Designing a minibinder for molybdopterin synthase sulfur carrier subunit

The target is the molybdopterin synthase sulfur carrier subunit from Aquabacterium.

Target sequence: MITIRYFASLREKLGDGDALALHELGTPTVGGVREALMARSPLHAEALAARAGIRVSCDHELCDDAHAVTERAEVAFFPPVTGG

Starting binder sequence: QSLIIPLSPELSPKGRKVLRKMLGDEYFPESEEEAEKAEVEVSLDEILSNLRKWRKSTKSESKRKDIKLAIRRLKKRPNAETFLAYLEAIANN

Structure prediction before any mutation:
Amino acid sequence: MITIRYFASLREKLGDGDALALHELGTPTVGGVREALMARSPLHAEALAARAGIRVSCDHELCDDAHAVTERAEVAFFPPVTGG
Amino acid sequence: QSLIIPLSPELSPKGRKVLRKMLGDEYFPESEEEAEKAEVEVSLDEILSNLRKWRKSTKSESKRKDIKLAIRRLKKRPNAETFLAYLEAIANN
Repeated sequence: MITIRYFASLREKLGDGDALALHELGTPTVGGVREALMARSPLHAEALAARAGIRVSCDHELCDDAHAVTERAEVAFFPPVTGG
Repeated sequence: QSLIIPLSPELSPKGRKVLRKMLGDEYFPESEEEAEKAEVEVSLDEILSNLRKWRKSTKSESKRKDIKLAIRRLKKRPNAETFLAYLEAIANN
């Protein structure tokens, strides 16, 4: 199972995390994970939309949506940077 | 082990304030322009110690939980970019 974590305000909105099987993804990437999560509810879709400036890590390294994921990956989502 | 921490524009004003308080003013140049270009080397032990101090001084149980999680992840995989991401996310919550 791919482990999903949400930090700070995202955790308050979406909970501590989620889990996904690799076969639930359209593609085996961080982008595939984001899309699968966005399909779970309107709240997920709004909070995790790429335009929201959400930052993402895979296995504790910041990455983009093209980053490959494995069956046991941890994908974490961070709220956007609130610029000056 | 040490992390090379850029003092980059990827931090909000709140994030920068927390980072400065955590590391100490001596690491930061007088001008913000110079700070945006600066990098500092900080030991992992010092980063973790400062995160533990921040956790103790934080009244929000939600923030304390996030700081504890950040500490665990940084111990498992030390990384300057994720440290800054944790700090920014928690500081602005």

Every structure and binding outcome here is a prediction from computation, not a measurement.

1. What does R73Y/T82S do to the predicted strength of the complex? It strengthens it, and the variant becomes the running best. On binder helix 4, R73 forms a salt bridge with the target's E74 but lies near the target's positively charged R5. Tyrosine removes that like-charge pairing, hydrogen-bonds to E74, keeps contact with the target's F7 and H60, and reaches its A76. On helix 5, S82 only grazes the target's H60 and E61, where threonine rests firmly.

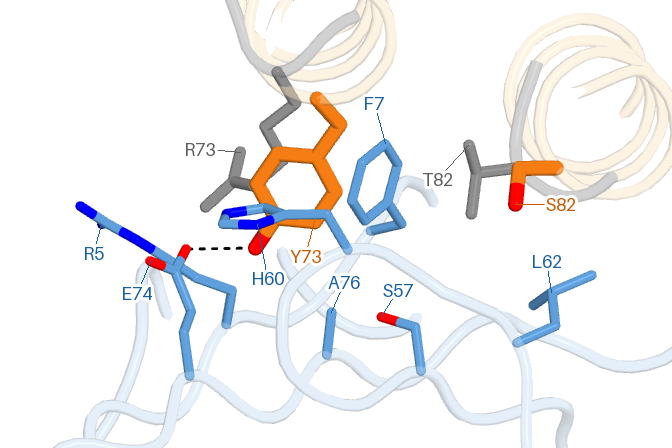
R73Y/T82S near the target's R5, F7, H60 and E74, with old side chains gray, new ones orange and target residues blue. Here and below, any dashes link polar atoms that lie close in one sampled model; the description keeps to bonds found in a majority of the models.

2. Does S12L/D66W make this a weaker binder in the model? Yes, much weaker, with no reliable bound arrangement. The binder's loop residue S12 only brushes the target's tail, but D66 on helix 4 forms a salt bridge with the target's R11 and a hydrogen bond to its A8 backbone. Bulky, uncharged tryptophan cannot play that role, making it the likelier culprit.

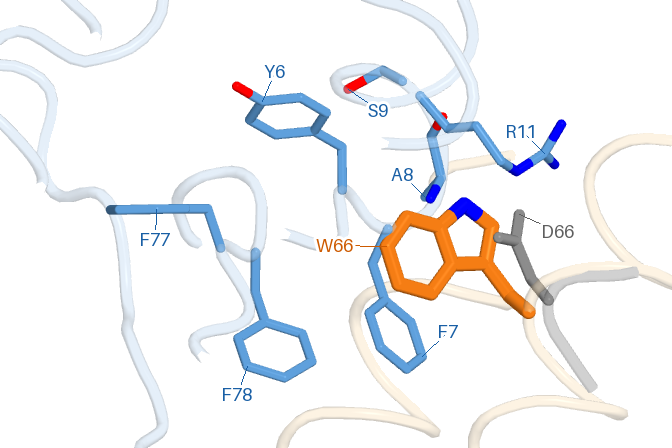
D66W laid onto the earlier design's pose, near the target's F7, A8 and R11.

3. Which way does S82T shift predicted affinity? Upward, giving a new running best. Restoring threonine's methyl group brings binder position 82 back against the target's E61, although a salt bridge from the binder's E81 to the target's R55 disappears. The design now differs from the start only by R73Y, so tyrosine accounts for the first gain.

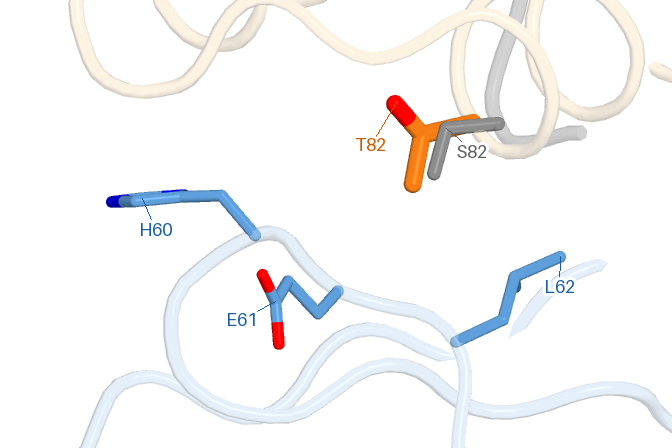
S82T beside the target's H60, E61 and L62.

4. What does R72D/R77L/N93Y do to the modelled strength of the complex? It weakens it greatly. The binder's D72 ends a like-charge pairing with the target's R5 but finds no steady partner. In the loop after helix 4, L77 still touches the target's H60 and E61 but loses the salt bridge to E61. At the binder's C terminus, Y93 gives up asparagine's hydrogen bonds to the target's S9 backbone and E12. These polar losses probably outweigh any relief of repulsion.

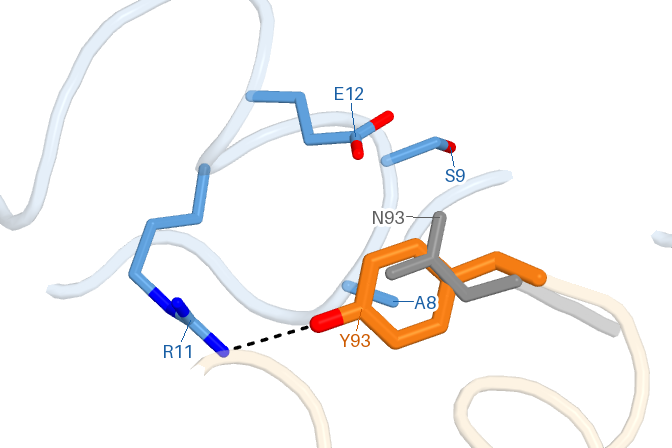
N93Y beside the target's A8, S9, R11 and E12.

5. Is P13Q/S62M/E88A expected to weaken binding? Yes, sharply. The binder's S62, on helix 4, hydrogen-bonds to the target's R11 and E12, whereas methionine merely lies against them, and the bond from the binder's N93 to E12 also goes. On helix 5, A88 retains little of glutamate's contact with the target's V81. Binder position 13 has no steady contact either way, so the other two mutations are the stronger suspects.

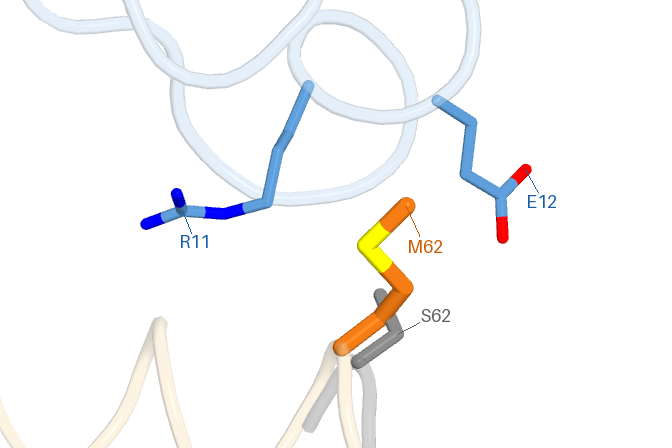
S62M beside the target's R11 and E12.

6. In which direction does D66A/A70D/E81G move computed affinity? Downward. The binder's A66 loses its salt bridge to the target's R11 and its hydrogen bond to the A8 backbone. D70, a helical turn away, takes over the salt bridge, but the binder shifts and its S62 loses its hydrogen bonds. The binder's G81 also largely lets go of the target's L62. Relocating the charge apparently does not reproduce the original geometry.

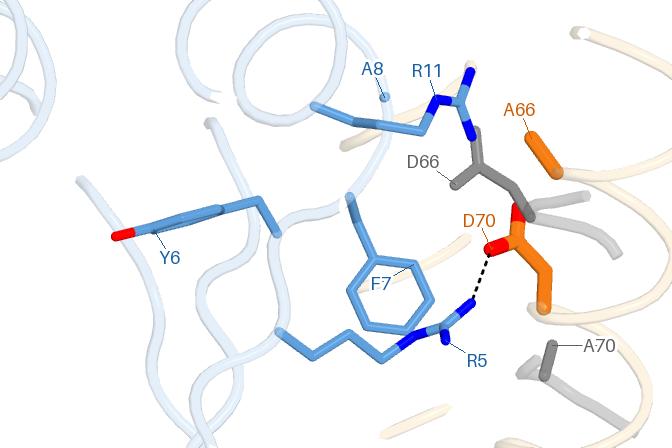
D66A/A70D near the target's F7, A8 and R11.

7. How does S62L/L69I affect the predicted strength of the complex? It weakens it substantially. Like methionine, leucine at binder position 62 touches the target's R11 and E12 without hydrogen-bonding, and the binder's N93 again loses its bond to E12. On helix 4, I69 still meets the target's F7. The repeated pattern suggests that a large hydrophobic side chain at 62 suits this charged patch poorly, though I69 may contribute.

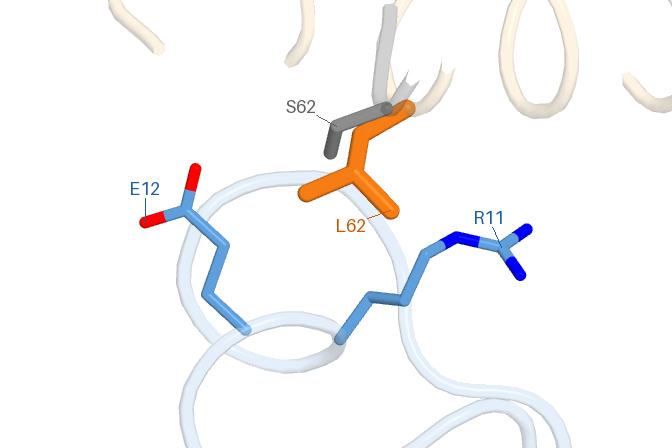
S62L beside the target's R11 and E12.

8. Does S31D/Y73F make this a weaker binder by prediction? No, a stronger one, and it becomes the running best. The binder's F73 gives up the hydrogen bond to the target's E74 but nestles among its R5, F7, H60, E74 and A76. The binder's R77 also gains a hydrogen bond to the target's D59 backbone. Binder loop position 31 has no steady target contact, so a better-seated ring is the likely explanation, although the mutations are not tested separately.

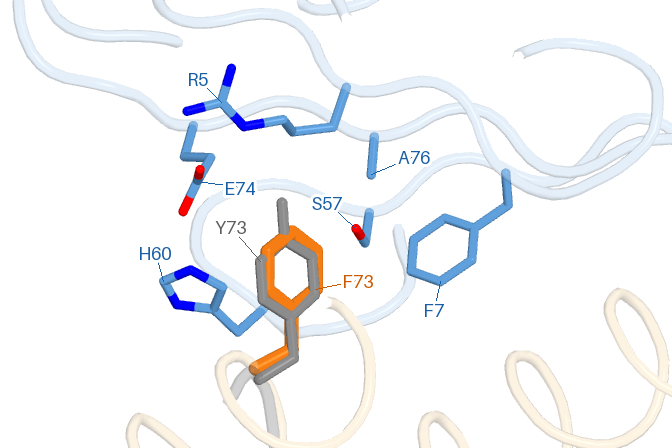
Y73F among the target's R5, F7, H60, E74 and A76.

9. Where does S62H/D66A/A89I send predicted affinity? Steeply downward, and the model finds no convincing complex. The variant replaces both S62 and D66, the binder residues that hydrogen-bond or pair charges with the target's R11. It also enlarges A89, which sits on helix 5 against the target's P79. Disrupting the hold on R11 is a plausible cause, but the blame cannot be apportioned.

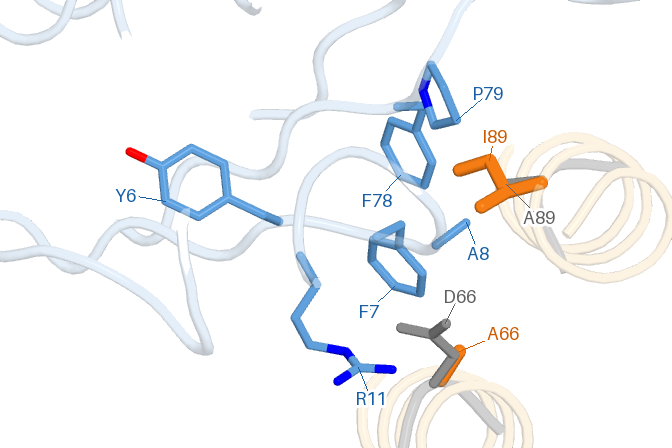
A89I and D66A laid onto the earlier design's pose, near the target's F7, R11, F78 and P79.

10. What does F73N/E81K/E88D do to the computed strength of the complex? It weakens it severely. Of the broad target patch covered by the binder's F73, small, polar asparagine reaches only H60. On helix 5, K81 scarcely meets the target's L62, while D88 keeps contact with its V81. Losing the ring's buried surface probably matters most.

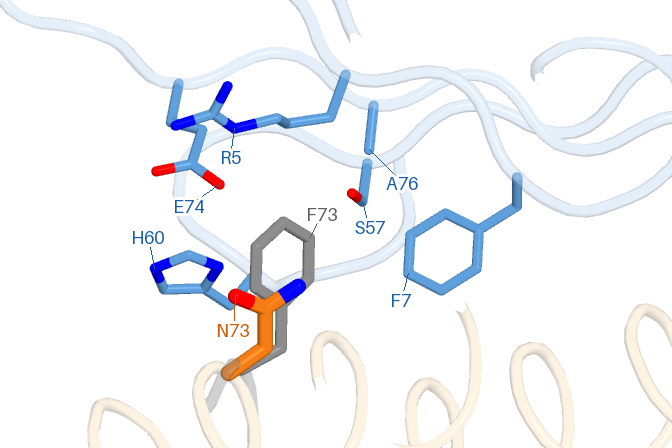
F73N near the target's R5, F7, H60, E74 and A76.

11. Is D66Y/N93F predicted to make a weaker binder? Yes, far weaker, with no dependable placement on the target. The binder's D66 bonds to the target's A8 backbone and R11, and its N93 to the S9 backbone and E12. Aromatic rings at both positions presumably crowd this polar region while failing to replace those bonds.

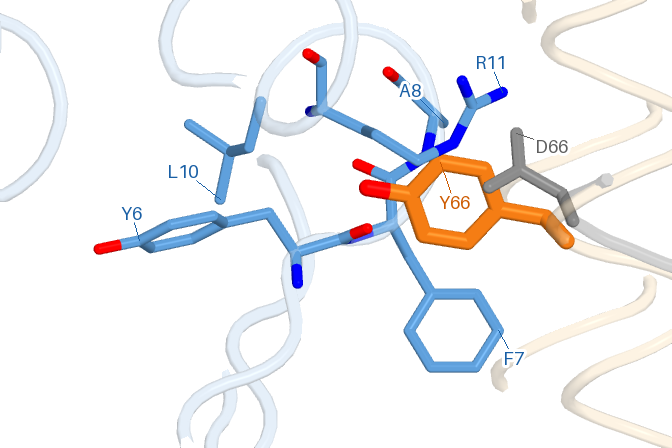
D66Y laid onto the earlier design's pose, near the target's F7, A8 and R11.

12. Which way does A70F shift expected affinity? Far downward. On binder helix 4, alanine only skims the target's F7, and phenylalanine does no better. The binder's I90 gains contact with F7, but its D66 loses that contact and its R77 fits less closely against the target's E61. The ring may unsettle its neighbors, though these modest changes do not fully explain so large a drop.

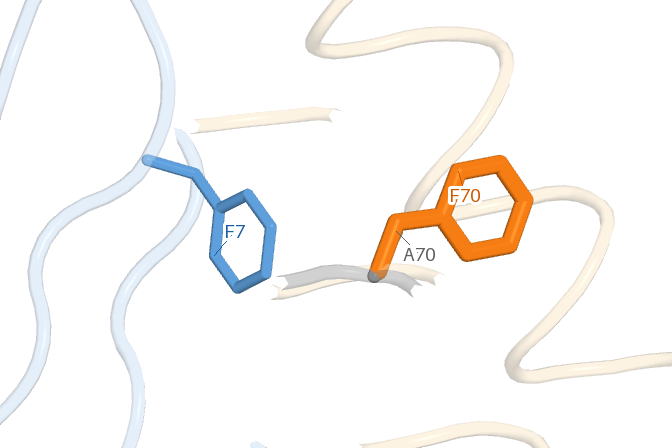
A70F beside the target's F7.

13. What does A89M do to the modelled strength of the complex? It weakens it. The binder's A89 touches the target's P79, and methionine extends to F7 and F78 as well. Yet other binder residues lose target partners: Y86 leaves F7, A85 leaves L62, and L69 leaves R5. The long side chain seems to win its contacts by displacing others.

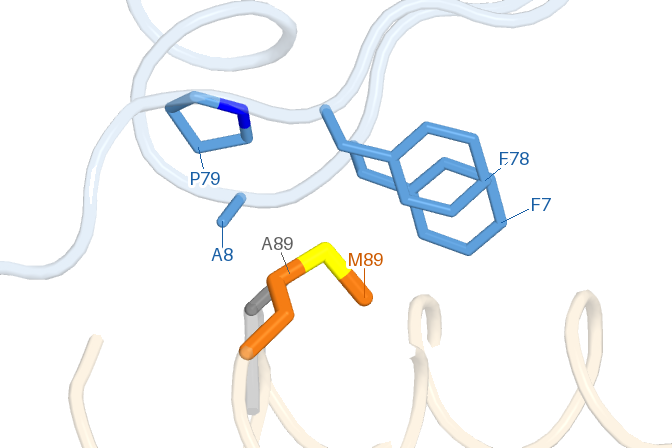
A89M beside the target's F7, F78 and P79.

14. Does K14R/L69F weaken predicted binding? Yes, markedly. Binder position 14, on helix 1, makes no steady target contact with either side chain. The binder's L69 lies against the target's R5 and F7, but phenylalanine keeps only F7, and the binder's nearby F73 loses the target's A76. With isoleucine also appearing in a losing variant, leucine's particular shape may matter more than hydrophobicity alone.

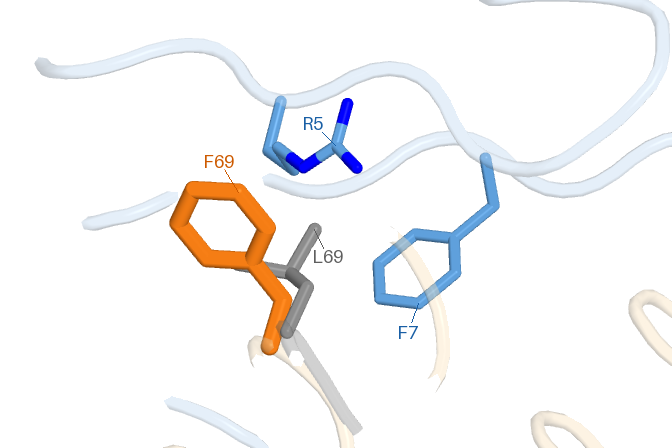
L69F beside the target's R5 and F7.

15. In which direction does D66E/F73Y/E88I move predicted affinity? Strongly downward, leaving no trustworthy model of the complex. Tyrosine at binder position 73 is accommodated in earlier designs, so suspicion falls on the other mutations. The binder's E66 keeps the charge but may be too long to engage both the target's R11 and its A8 backbone. The binder's I88 changes the side chain facing the target's V81 and could also be responsible.

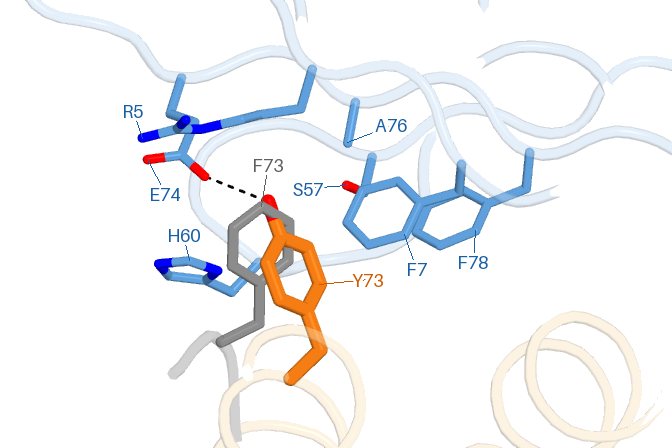
F73Y laid onto the earlier design's pose, near the target's R5, F7, H60 and E74.

16. How does E81D/N93R change the computed strength of the complex? It weakens it. The binder's R93 forms a salt bridge with the target's E12, but it loses the hydrogen bond to the S9 backbone and brings positive charge near the target's R11. The binder's shorter D81 hardly reaches the target's L62. The new salt bridge apparently cannot cover these costs.

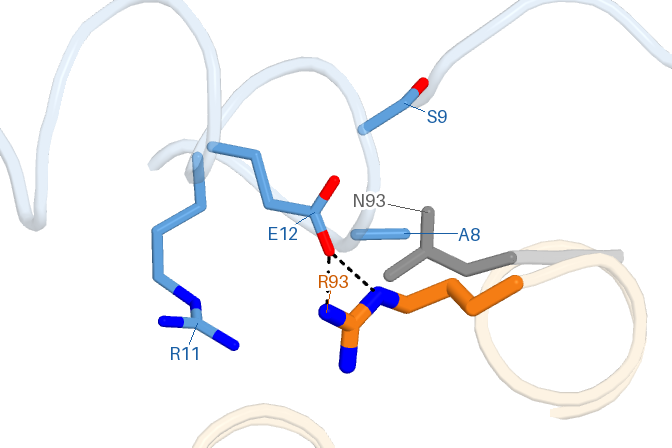
N93R beside the target's A8, S9, R11 and E12.

17. Does E81Q/E88P make this a weaker binder in the model? Yes, by a wide margin. The binder's Q81 keeps little contact with the target's L62. Its P88 still touches the target's V81, but proline lacks the backbone NH that a helix needs and may distort helix 5. Consistent with a wider disturbance, hydrogen bonds vanish from the binder's S62 to the target's E12 and from its R77 to the target's D59.

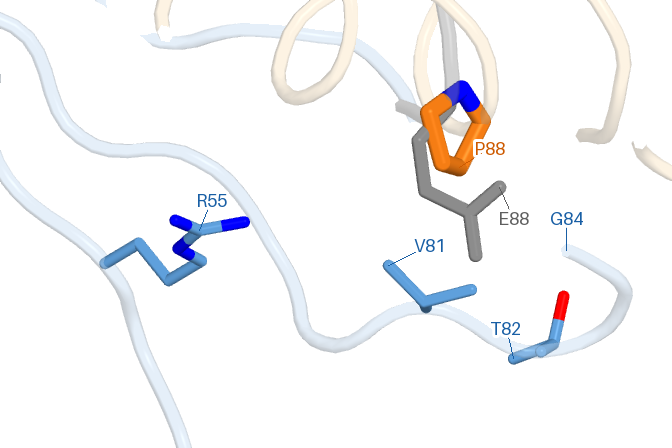
E88P near the target's R55, V81, T82 and G84.

18. Which way does S62G/K76E/A89V shift predicted affinity? Upward, and the variant becomes the running best. The binder's V89 adds the target's F7 and F78 to its P79 contact, while the binder's Y86 stays against F7 and its A85 gains F78. Compact valine seems to fill this space without methionine's disruption. The binder's G62 loses serine's side-chain bonds but keeps the backbone hydrogen bond to the target's R11, and its E76 rests against the target's H60 as lysine does. No single mutation can be given the credit.

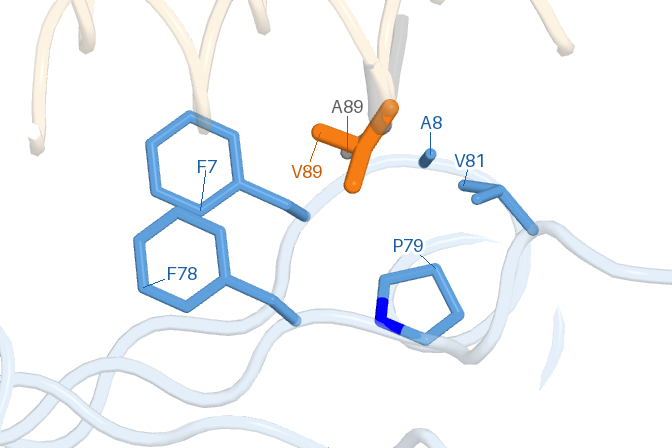
A89V beside the target's F7, F78 and P79.

Variant 18 is the best design overall and is predicted to bind far better than the start. Relative to that start, it carries S31D, S62G, R73F, K76E and A89V.

Final binder sequence: QSLIIPLSPELSPKGRKVLRKMLGDEYFPEDEEEAEKAEVEVSLDEILSNLRKWRKSTKSEGKRKDIKLAIRFLKERPNAETFLAYLEVIANN

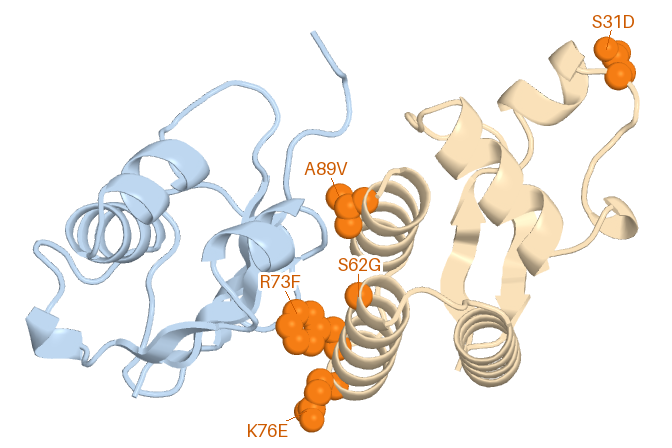
The whole final complex, with the target pale blue, the binder pale orange and side chains that differ from the start as orange spheres.

The predictions favor a binder whose helices 4 and 5 cover the target's F7 and F78 with closely fitted hydrophobic side chains. On the binder, that means an aromatic ring at 73, preferably phenylalanine, with leucine at 69, tyrosine at 86 and a compact residue such as valine at 89. Extra bulk is disfavored: A70F and A89M each lower predicted affinity on their own.

Around that center, the predictions favor keeping the binder's polar anchors: D66 for the target's R11 and A8 backbone, N93 for its E12, and R77 for its E61 and D59 backbone. Binder position 62 does best with glycine or serine, which preserve the backbone bond to the target's R11. On helix 5, threonine beats serine at 82, and glutamates at 81 and 88 lie against the target's L62 and V81. Apart from 82, the evidence for these surrounding positions comes from combined mutations and is less certain. The models argue against replacing D66, putting large side chains at 62 or 93, using a small polar residue at 73, or placing proline at 88.